# Side-chain swaps in a nanobody against NIF3

The target is NGG1p interacting factor NIF3 from Parabasalia.

Target sequence: MGEAYCFVTYVPVPQIEQVKEALCAAGAGRIGNYDCCMWQTLGTGQFRPLEGSNPFIGKQNIVEHVEEIKLEMVVTRDKIQDVVAALKKSHPYETPAYQYWLCHIK

Starting nanobody, numbered sequentially along the chain: EVQLVESGGGQVETGGSLRLSCQASGSTSRLNVMAWFRQRPGKEREFVATIKLRDGSTTYGSSVKGRFTISRDNAKSTVYLQMNSLKPEDTAVYYCYAFSPGYESWGQGTQVTVSS

All structures and effects on binding described here come from computation rather than measurement.

## CDR2 and CDR3 near target Pro14 and Glu94

The first mutant, D55T+Y97F, is predicted to form a better interface than the starting sequence. Binder position 55, in CDR2, makes no steady target contact as either Asp or Thr. In CDR3, Phe97 packs against target Pro14 and Gln15 as Tyr97 did, so the hydroxyl appears dispensable, and binder Phe99 gains a contact with Gln15. Neither swap can be credited alone. Both are kept, and this mutant becomes the parent sequence.

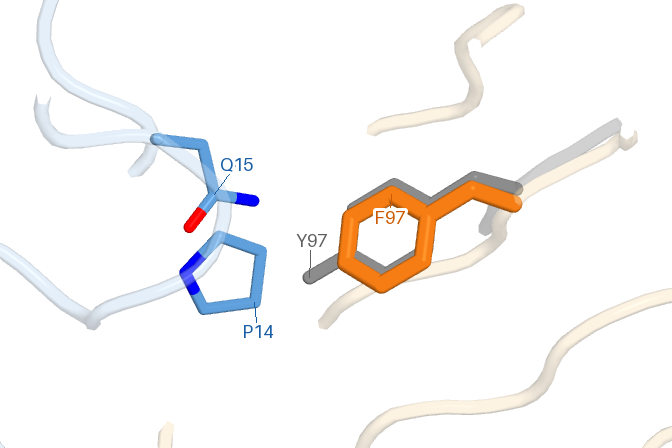
Y97F beside target Pro14 and Gln15, with the old side chain in gray, the new one in orange and target residues in blue. Here and below, any dashes link polar atoms that lie close in one sampled model; the text follows the consensus of the predictions, so the two can differ.

Edited by R54S+S100R+E104D, the binder is expected to bind far less strongly than the parent sequence. In the parent, CDR2 Arg54 forms a salt bridge with target Glu94, while CDR3 Ser100 and Glu104 rest on target Phe56 and Pro14. The mutant cannot be placed on the target with confidence, so its contacts are unknown. Lost charge pairing, added bulk and a shortened side chain could each contribute.

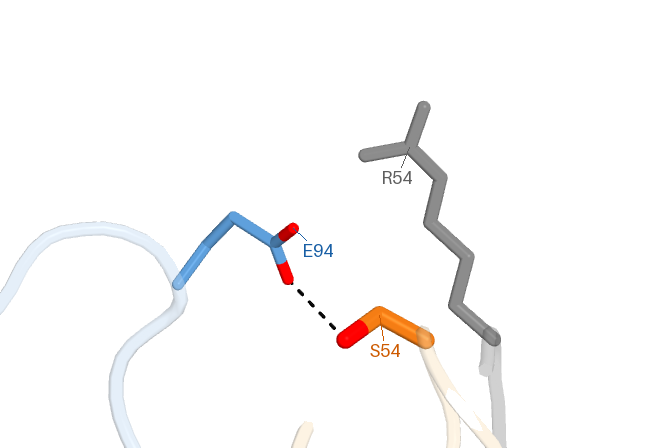
R54S and target Glu94.

With F99Y, predicted affinity falls below that of the parent sequence. Binder Phe99 lies among target Pro12, Gln15, Pro92 and Tyr93. Tyr99 adds a hydrogen bond to Tyr93 but gives up Gln15. In these surroundings, the new bond may not repay the cost of fitting a polar hydroxyl into a largely nonpolar site.

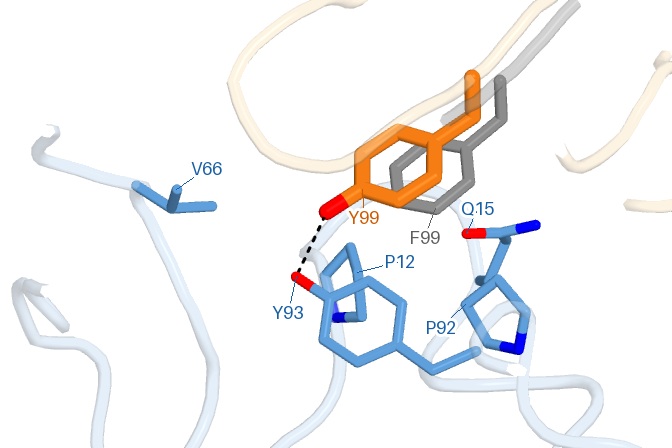
F99Y among target Pro12, Gln15, Val66, Pro92 and Tyr93.

Once R54D is introduced, the nanobody becomes a weaker binder in the model. Binder Arg54 both packs against target Glu94 and pairs with its charge, whereas Asp54 puts a second negative charge close to it. Trading attraction for repulsion is the likely cause, and the parent keeps its arginine.

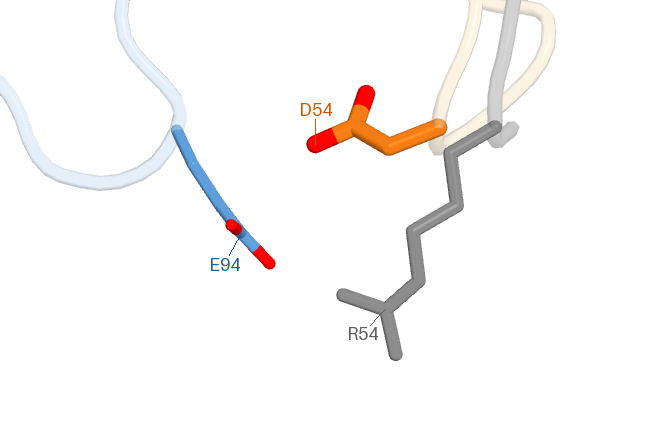
R54D next to target Glu94.

The computed effect of R54S+F97Y+S100A is to reduce binding relative to the parent sequence. Binder Ser54 hydrogen bonds to target Glu94 in place of the salt bridge, Tyr97 keeps target Pro14 and hydrogen bonds to Gln15, and Ala100 packs on target Phe56 as serine did. Binder Asn32, Thr50 and Lys52 also gain hydrogen bonds, yet these do not compensate. The missing charge at position 54 is a plausible cause, though it is not isolated here.

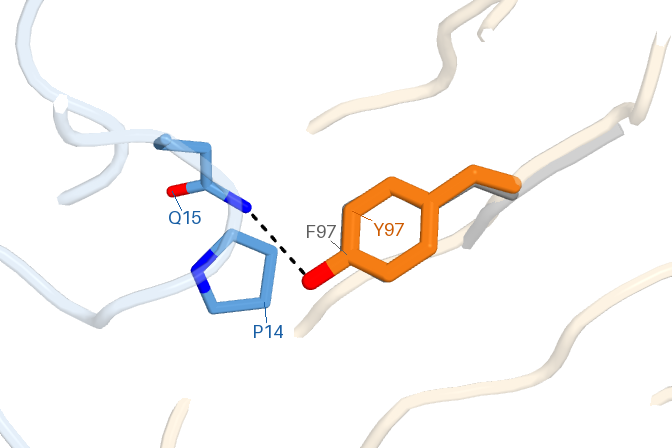
F97Y beside target Pro14 and Gln15.

## CDR1, CDR2 and the target helices

The modelled interface of S27T+N32D is about as good as that of the parent sequence. Both swaps lie in CDR1. Binder position 27 only grazes target Phe56 as Ser or Thr, and Asp32 loses the faint contacts that Asn32 makes with target Pro92, Tyr93 and Glu94. Such marginal contacts seem to contribute little, and neither swap is kept.

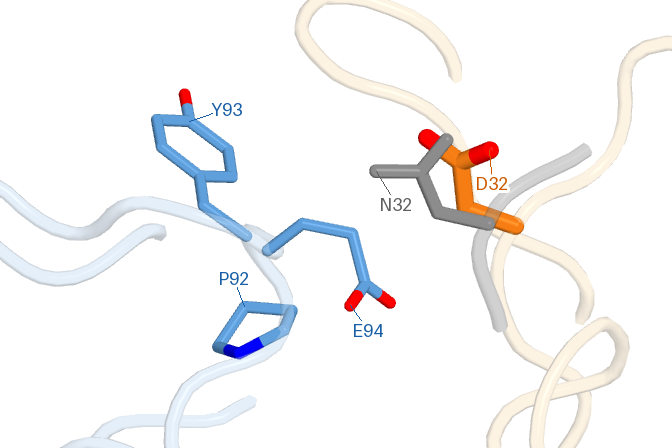
N32D near target Pro92, Tyr93 and Glu94.

A binder carrying T50V is predicted to hold the target less strongly than the parent sequence. In CDR2, Thr50 only brushes target Gln18, whereas the similarly shaped Val50 packs against it, and binder Asn32 gains a hydrogen bond to the backbone of target Pro92. The added contacts do not explain the loss. One possibility is that the amide of Gln18 prefers a polar neighbor to a pure hydrocarbon.

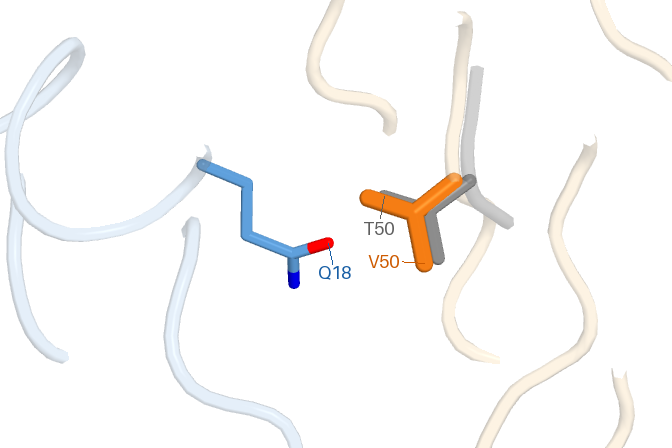
T50V beside target Gln18.

S57Q retains roughly the predicted affinity of the parent sequence. This CDR2 position of the binder makes only glancing contact with target Lys89, whether it holds serine or the longer glutamine. The extra reach finds no new partner, and the parent is unchanged.

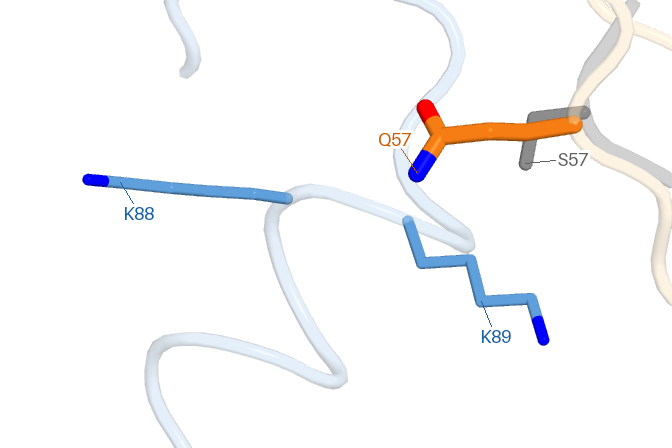
S57Q near target Lys88 and Lys89.

With T59Y in place, the nanobody is expected to become a tighter binder. Thr59, in CDR2, scarcely reaches target Lys89 and Ser90, but Tyr59 packs against both and against Ala22. Framework Ser62 of the binder also gains a hydrogen bond to target Glu21. The broad ring probably covers helical surface that threonine is too small to fill. T59Y joins the parent sequence.

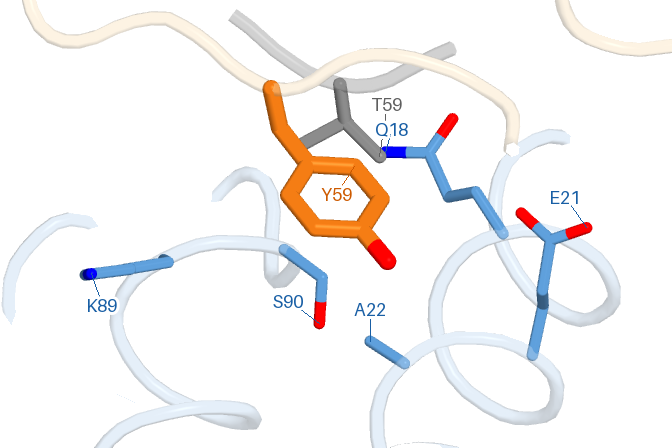
T59Y with target Gln18, Glu21, Ala22, Lys89 and Ser90.

Relative to this new parent, T50V+F99Y greatly reduces computed binding. Binder Val50 now only skims target Gln18, as threonine does. Tyr99 again hydrogen bonds to target Tyr93 but loses both Gln15 and Pro92, while binder Lys52 gains packing on target Glu94. Each swap was unfavorable alone in the previous parent, and their costs appear to accumulate.

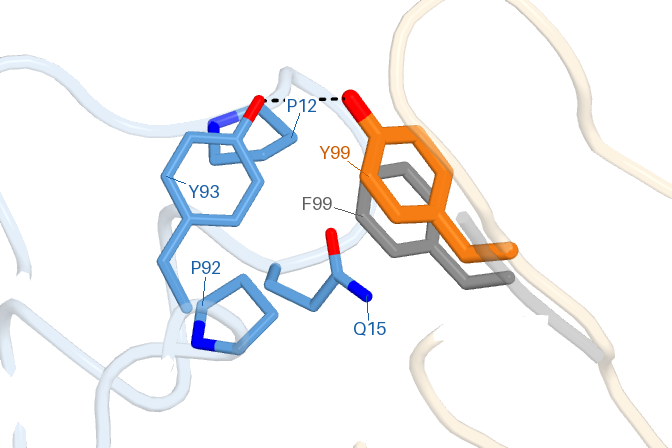
F99Y among target Pro12, Gln15, Pro92 and Tyr93.

## The target's Phe56 loop and the flanking contacts

S27L+R30W gives a predicted interface roughly equal to that of the parent sequence. In CDR1, Leu27 reaches target Ile57, and Trp30 packs on target Phe56 and Ile57. In exchange, the contacts of binder Arg30 with target Asn54 and Pro55 disappear, including a hydrogen bond to the Pro55 backbone, and binder Val2, Leu31 and Ser100 come away from Phe56. The new hydrophobic packing seems only to offset what it displaces, and the pair is not kept.

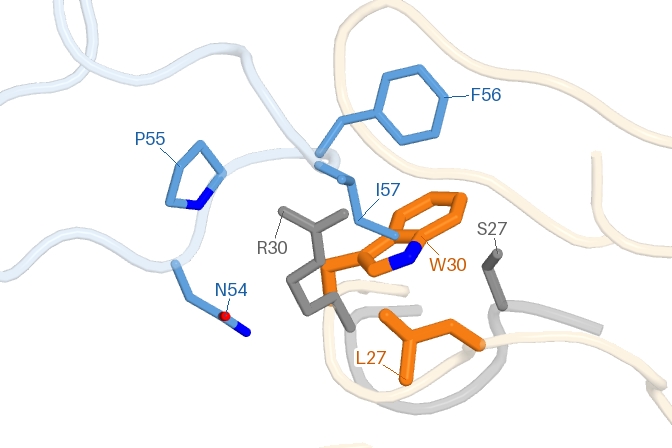
R30W and S27L along target Asn54, Pro55, Phe56 and Ile57.

If the binder receives R54S+G102N+E104G, it is predicted to bind much less strongly. In the parent sequence, Arg54 pairs with target Glu94, CDR3 Gly102 lies just within reach of target Ile57 and Val66, and Glu104 packs on target Pro14. No reliable binding geometry emerges for the mutant. Besides removing two side-chain contacts, the swaps take a glycine from one CDR3 position and add one at another, which could alter the loop's shape.

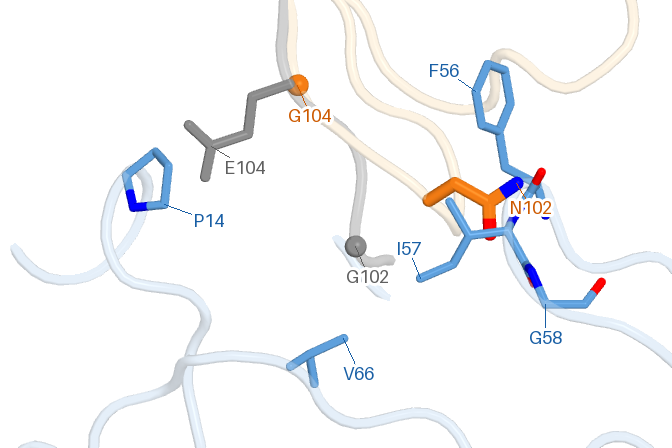
G102N and E104G laid onto the parent's pose, near target Pro14, Phe56, Ile57, Gly58 and Val66.

For R54S+Y59T+S100A, predicted affinity drops far below that of the parent sequence. Binder Ser54 again offers target Glu94 only a hydrogen bond, and Ala100 stays on target Phe56. Thr59 loses target Ala22 and merely grazes Gln18, Lys89 and Ser90. Contacts gained by binder Arg30, Asn32 and Thr50 do not make up the difference. The size of the loss is consistent with giving up the salt bridge and the tyrosine packing together.

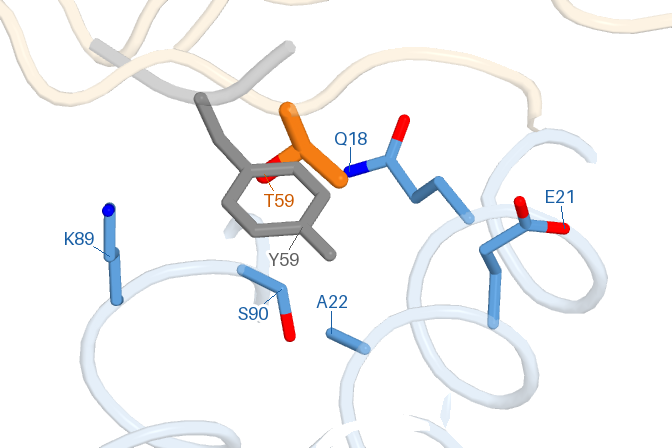
Y59T with target Gln18, Glu21, Ala22, Lys89 and Ser90.

## Around target Pro92, Tyr93 and Phe56

Once V33G is introduced, the nanobody is neither a tighter nor a weaker binder in the model. CDR1 Val33 packs on target Pro92, and glycine gives up that contact. Binder Phe99 also loses target Pro12 and Tyr93, but binder Lys52 picks up Pro92 and Arg30 gains a hydrogen bond to target Asn54. The neighbors appear able to compensate. The parent sequence keeps its valine.

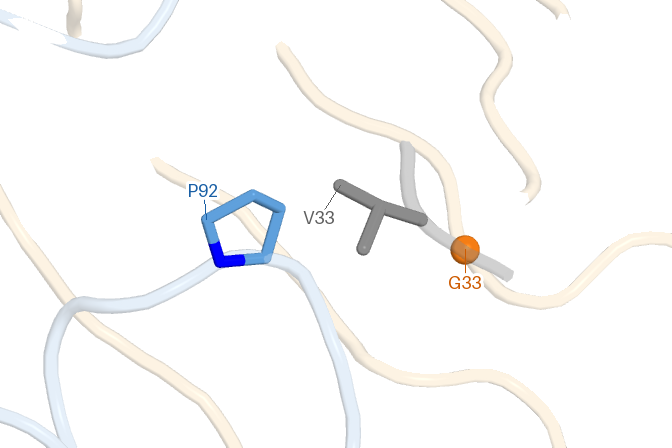
V33G beside target Pro92.

The expected effect of F99Q is weaker binding than that of the parent sequence. Binder Gln99 keeps target Pro12 and hydrogen bonds to Gln15, but no longer packs on Pro92 or Tyr93. Binder Lys52 gains packing on target Glu94, while Ser62 loses its backbone hydrogen bond to target Glu21. A flexible amide seems a poor substitute for an aromatic ring against these cyclic side chains.

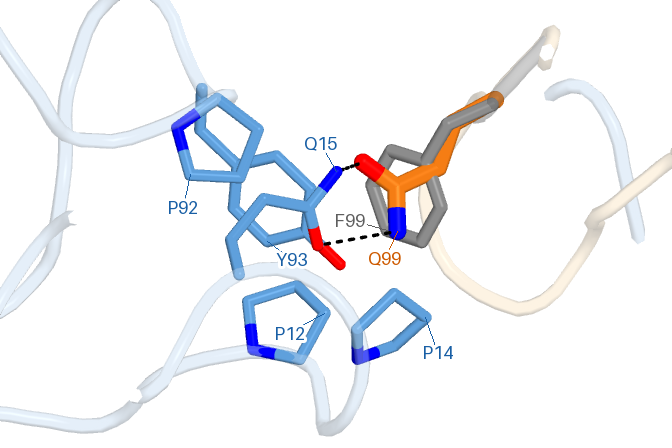
F99Q among target Pro12, Pro14, Gln15, Pro92 and Tyr93.

The predicted interface of S27H+Y103R is worse than that of the parent sequence. Binder His27 has no steady target contact. In CDR3, Tyr103 packs on target Phe56, whereas Arg103 only brushes target Gly58. Binder Val2 also leaves Phe56, and Arg30 shifts its hydrogen bond from the backbone of target Pro55 to that of Phe56. Since other swaps at position 27 were tolerated, the lost aromatic pairing is the likelier cause, though it is not tested alone.

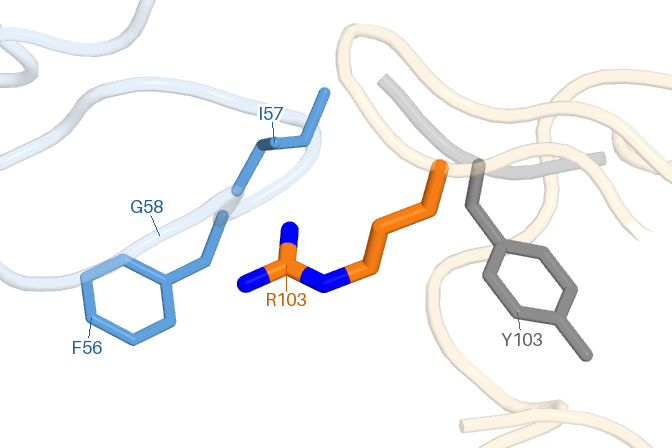
Y103R near target Phe56, Ile57 and Gly58.

Edited by R54K+F97Y+F99H, the binder is computed to bind less strongly. Lys54 keeps a positive charge but hardly reaches target Glu94, and the salt bridge is lost. Tyr97 adds target Gln15 to its packing on Pro14. His99 keeps target Pro12 and hydrogen bonds to Tyr93, but stops packing on Gln15, Pro92 and Tyr93. Other contacts shift in both directions. The shorter cation and the smaller, more polar ring may both contribute, and the parent stands.

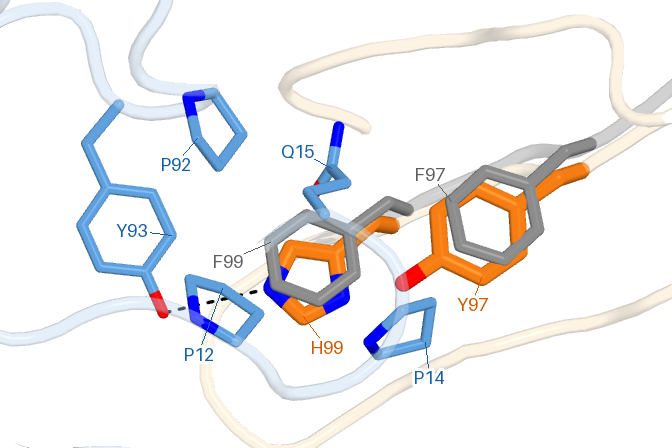
F99H and F97Y with target Pro12, Pro14, Gln15, Pro92 and Tyr93.

With V33G+T50H+F99Y, predicted affinity improves over the parent sequence. Binder Gly33 gives up target Pro92, while His50 hydrogen bonds to target Gln18 and packs on Ser90. Tyr99 leaves target Pro12 and Gln15, packs on Pro92 and Tyr93, and now hydrogen bonds to the Pro92 backbone. Binder Lys52 gains packing along target Pro92, Tyr93 and Glu94, although Tyr59 loses target Ala22 and Ser62 loses its backbone bond to target Glu21.

Alone, V33G was neutral and F99Y unfavorable, and T50H is never tested singly. Removing the valine may give the tyrosine room to place its hydroxyl differently, or the histidine may supply most of the gain. All three swaps pass into the parent sequence together.

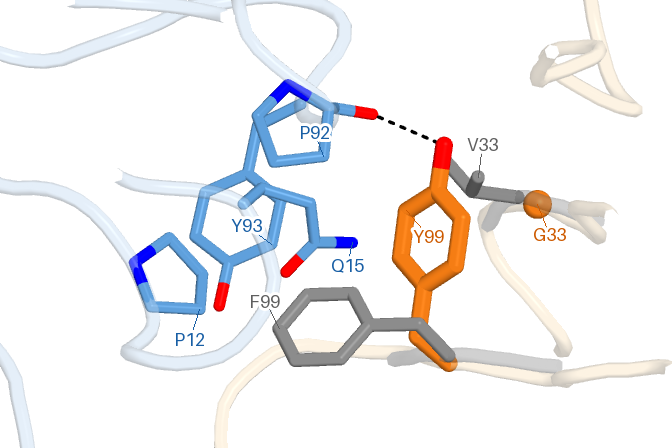
F99Y and V33G with target Pro12, Gln15, Pro92 and Tyr93.

Once Y99D is introduced into this parent, the nanobody is predicted to be a far weaker binder. Asp99 only grazes target Gln15 and Pro92, losing both the ring packing and the backbone hydrogen bond of Tyr99. Binder His50 shifts from target Gln18 and Ser90 to Pro92, and Lys52 stops packing on target Tyr93. A short, charged side chain probably leaves this site underfilled and unsettles its neighbors. The swap is not kept.

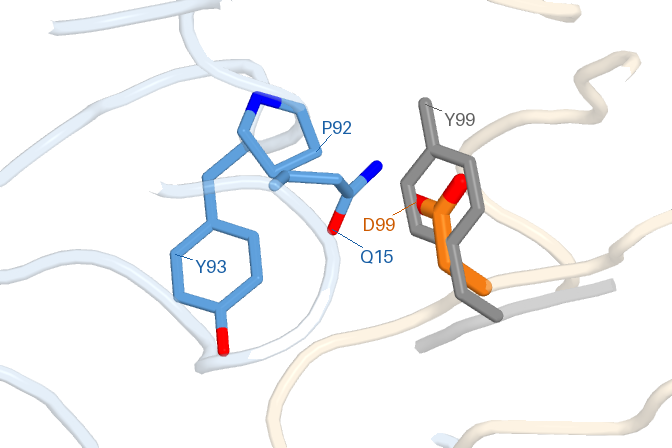
Y99D near target Gln15, Pro92 and Tyr93.

## The interface as a whole

The best design carries V33G+T50H+D55T+T59Y+Y97F+F99Y. It is predicted to bind far better than the starting nanobody, and its interface is modelled with confidence.

Final sequence: EVQLVESGGGQVETGGSLRLSCQASGSTSRLNGMAWFRQRPGKEREFVAHIKLRTGSTYYGSSVKGRFTISRDNAKSTVYLQMNSLKPEDTAVYYCFAYSPGYESWGQGTQVTVSS

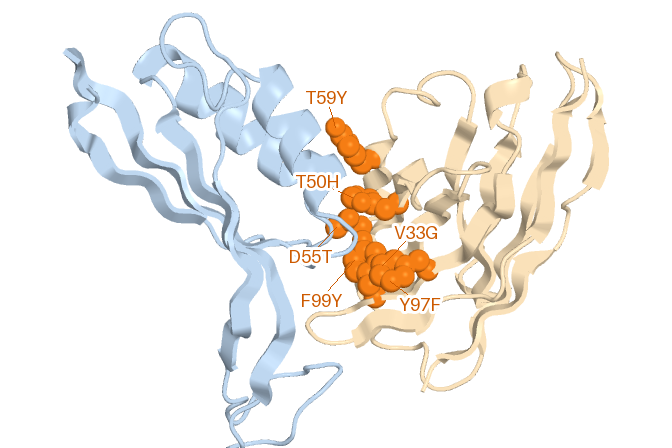
The whole final complex, with the target in pale blue, the binder in pale orange and the side chains that differ from the start as orange spheres.

The predictions favor a binder that grips the target loop from His91 to Glu94 with both an aromatic ring and a positive charge. Binder position 99 does best with a large ring against Pro92 and Tyr93: Phe in the original surroundings, or Tyr when accompanied by Gly33 and His50. Arg54 supplies the salt bridge to Glu94, and every mutant replacing it with Asp, Ser or Lys fares worse, although only Asp is tested alone. Beside it, binder Thr55 hydrogen bonds to Glu94 in the final model, and Lys52, which is never varied, bonds to the backbone of target Lys88, His91 and Tyr93.

On the target helices, the models favor a broad ring at binder position 59 over Lys89 and Ser90, and a polar side chain at position 50 facing Gln18. Target Pro14 is covered by binder Phe37, Phe97, Glu104 and Trp106. Target Phe56 is enclosed by binder Val2, Arg30, Leu31, Ser100 and Tyr103, where keeping the aromatic ring at 103 appears preferable. Binder positions 27, 32 and 57 seem to offer little leverage.

The predictions disfavor a negative charge facing Glu94, small or strongly polar side chains at binder position 99, valine at 50, and combined changes that disturb Arg54 and CDR3 together. They also give little reward for an added hydrogen bond when it comes at the expense of ring packing or the salt bridge.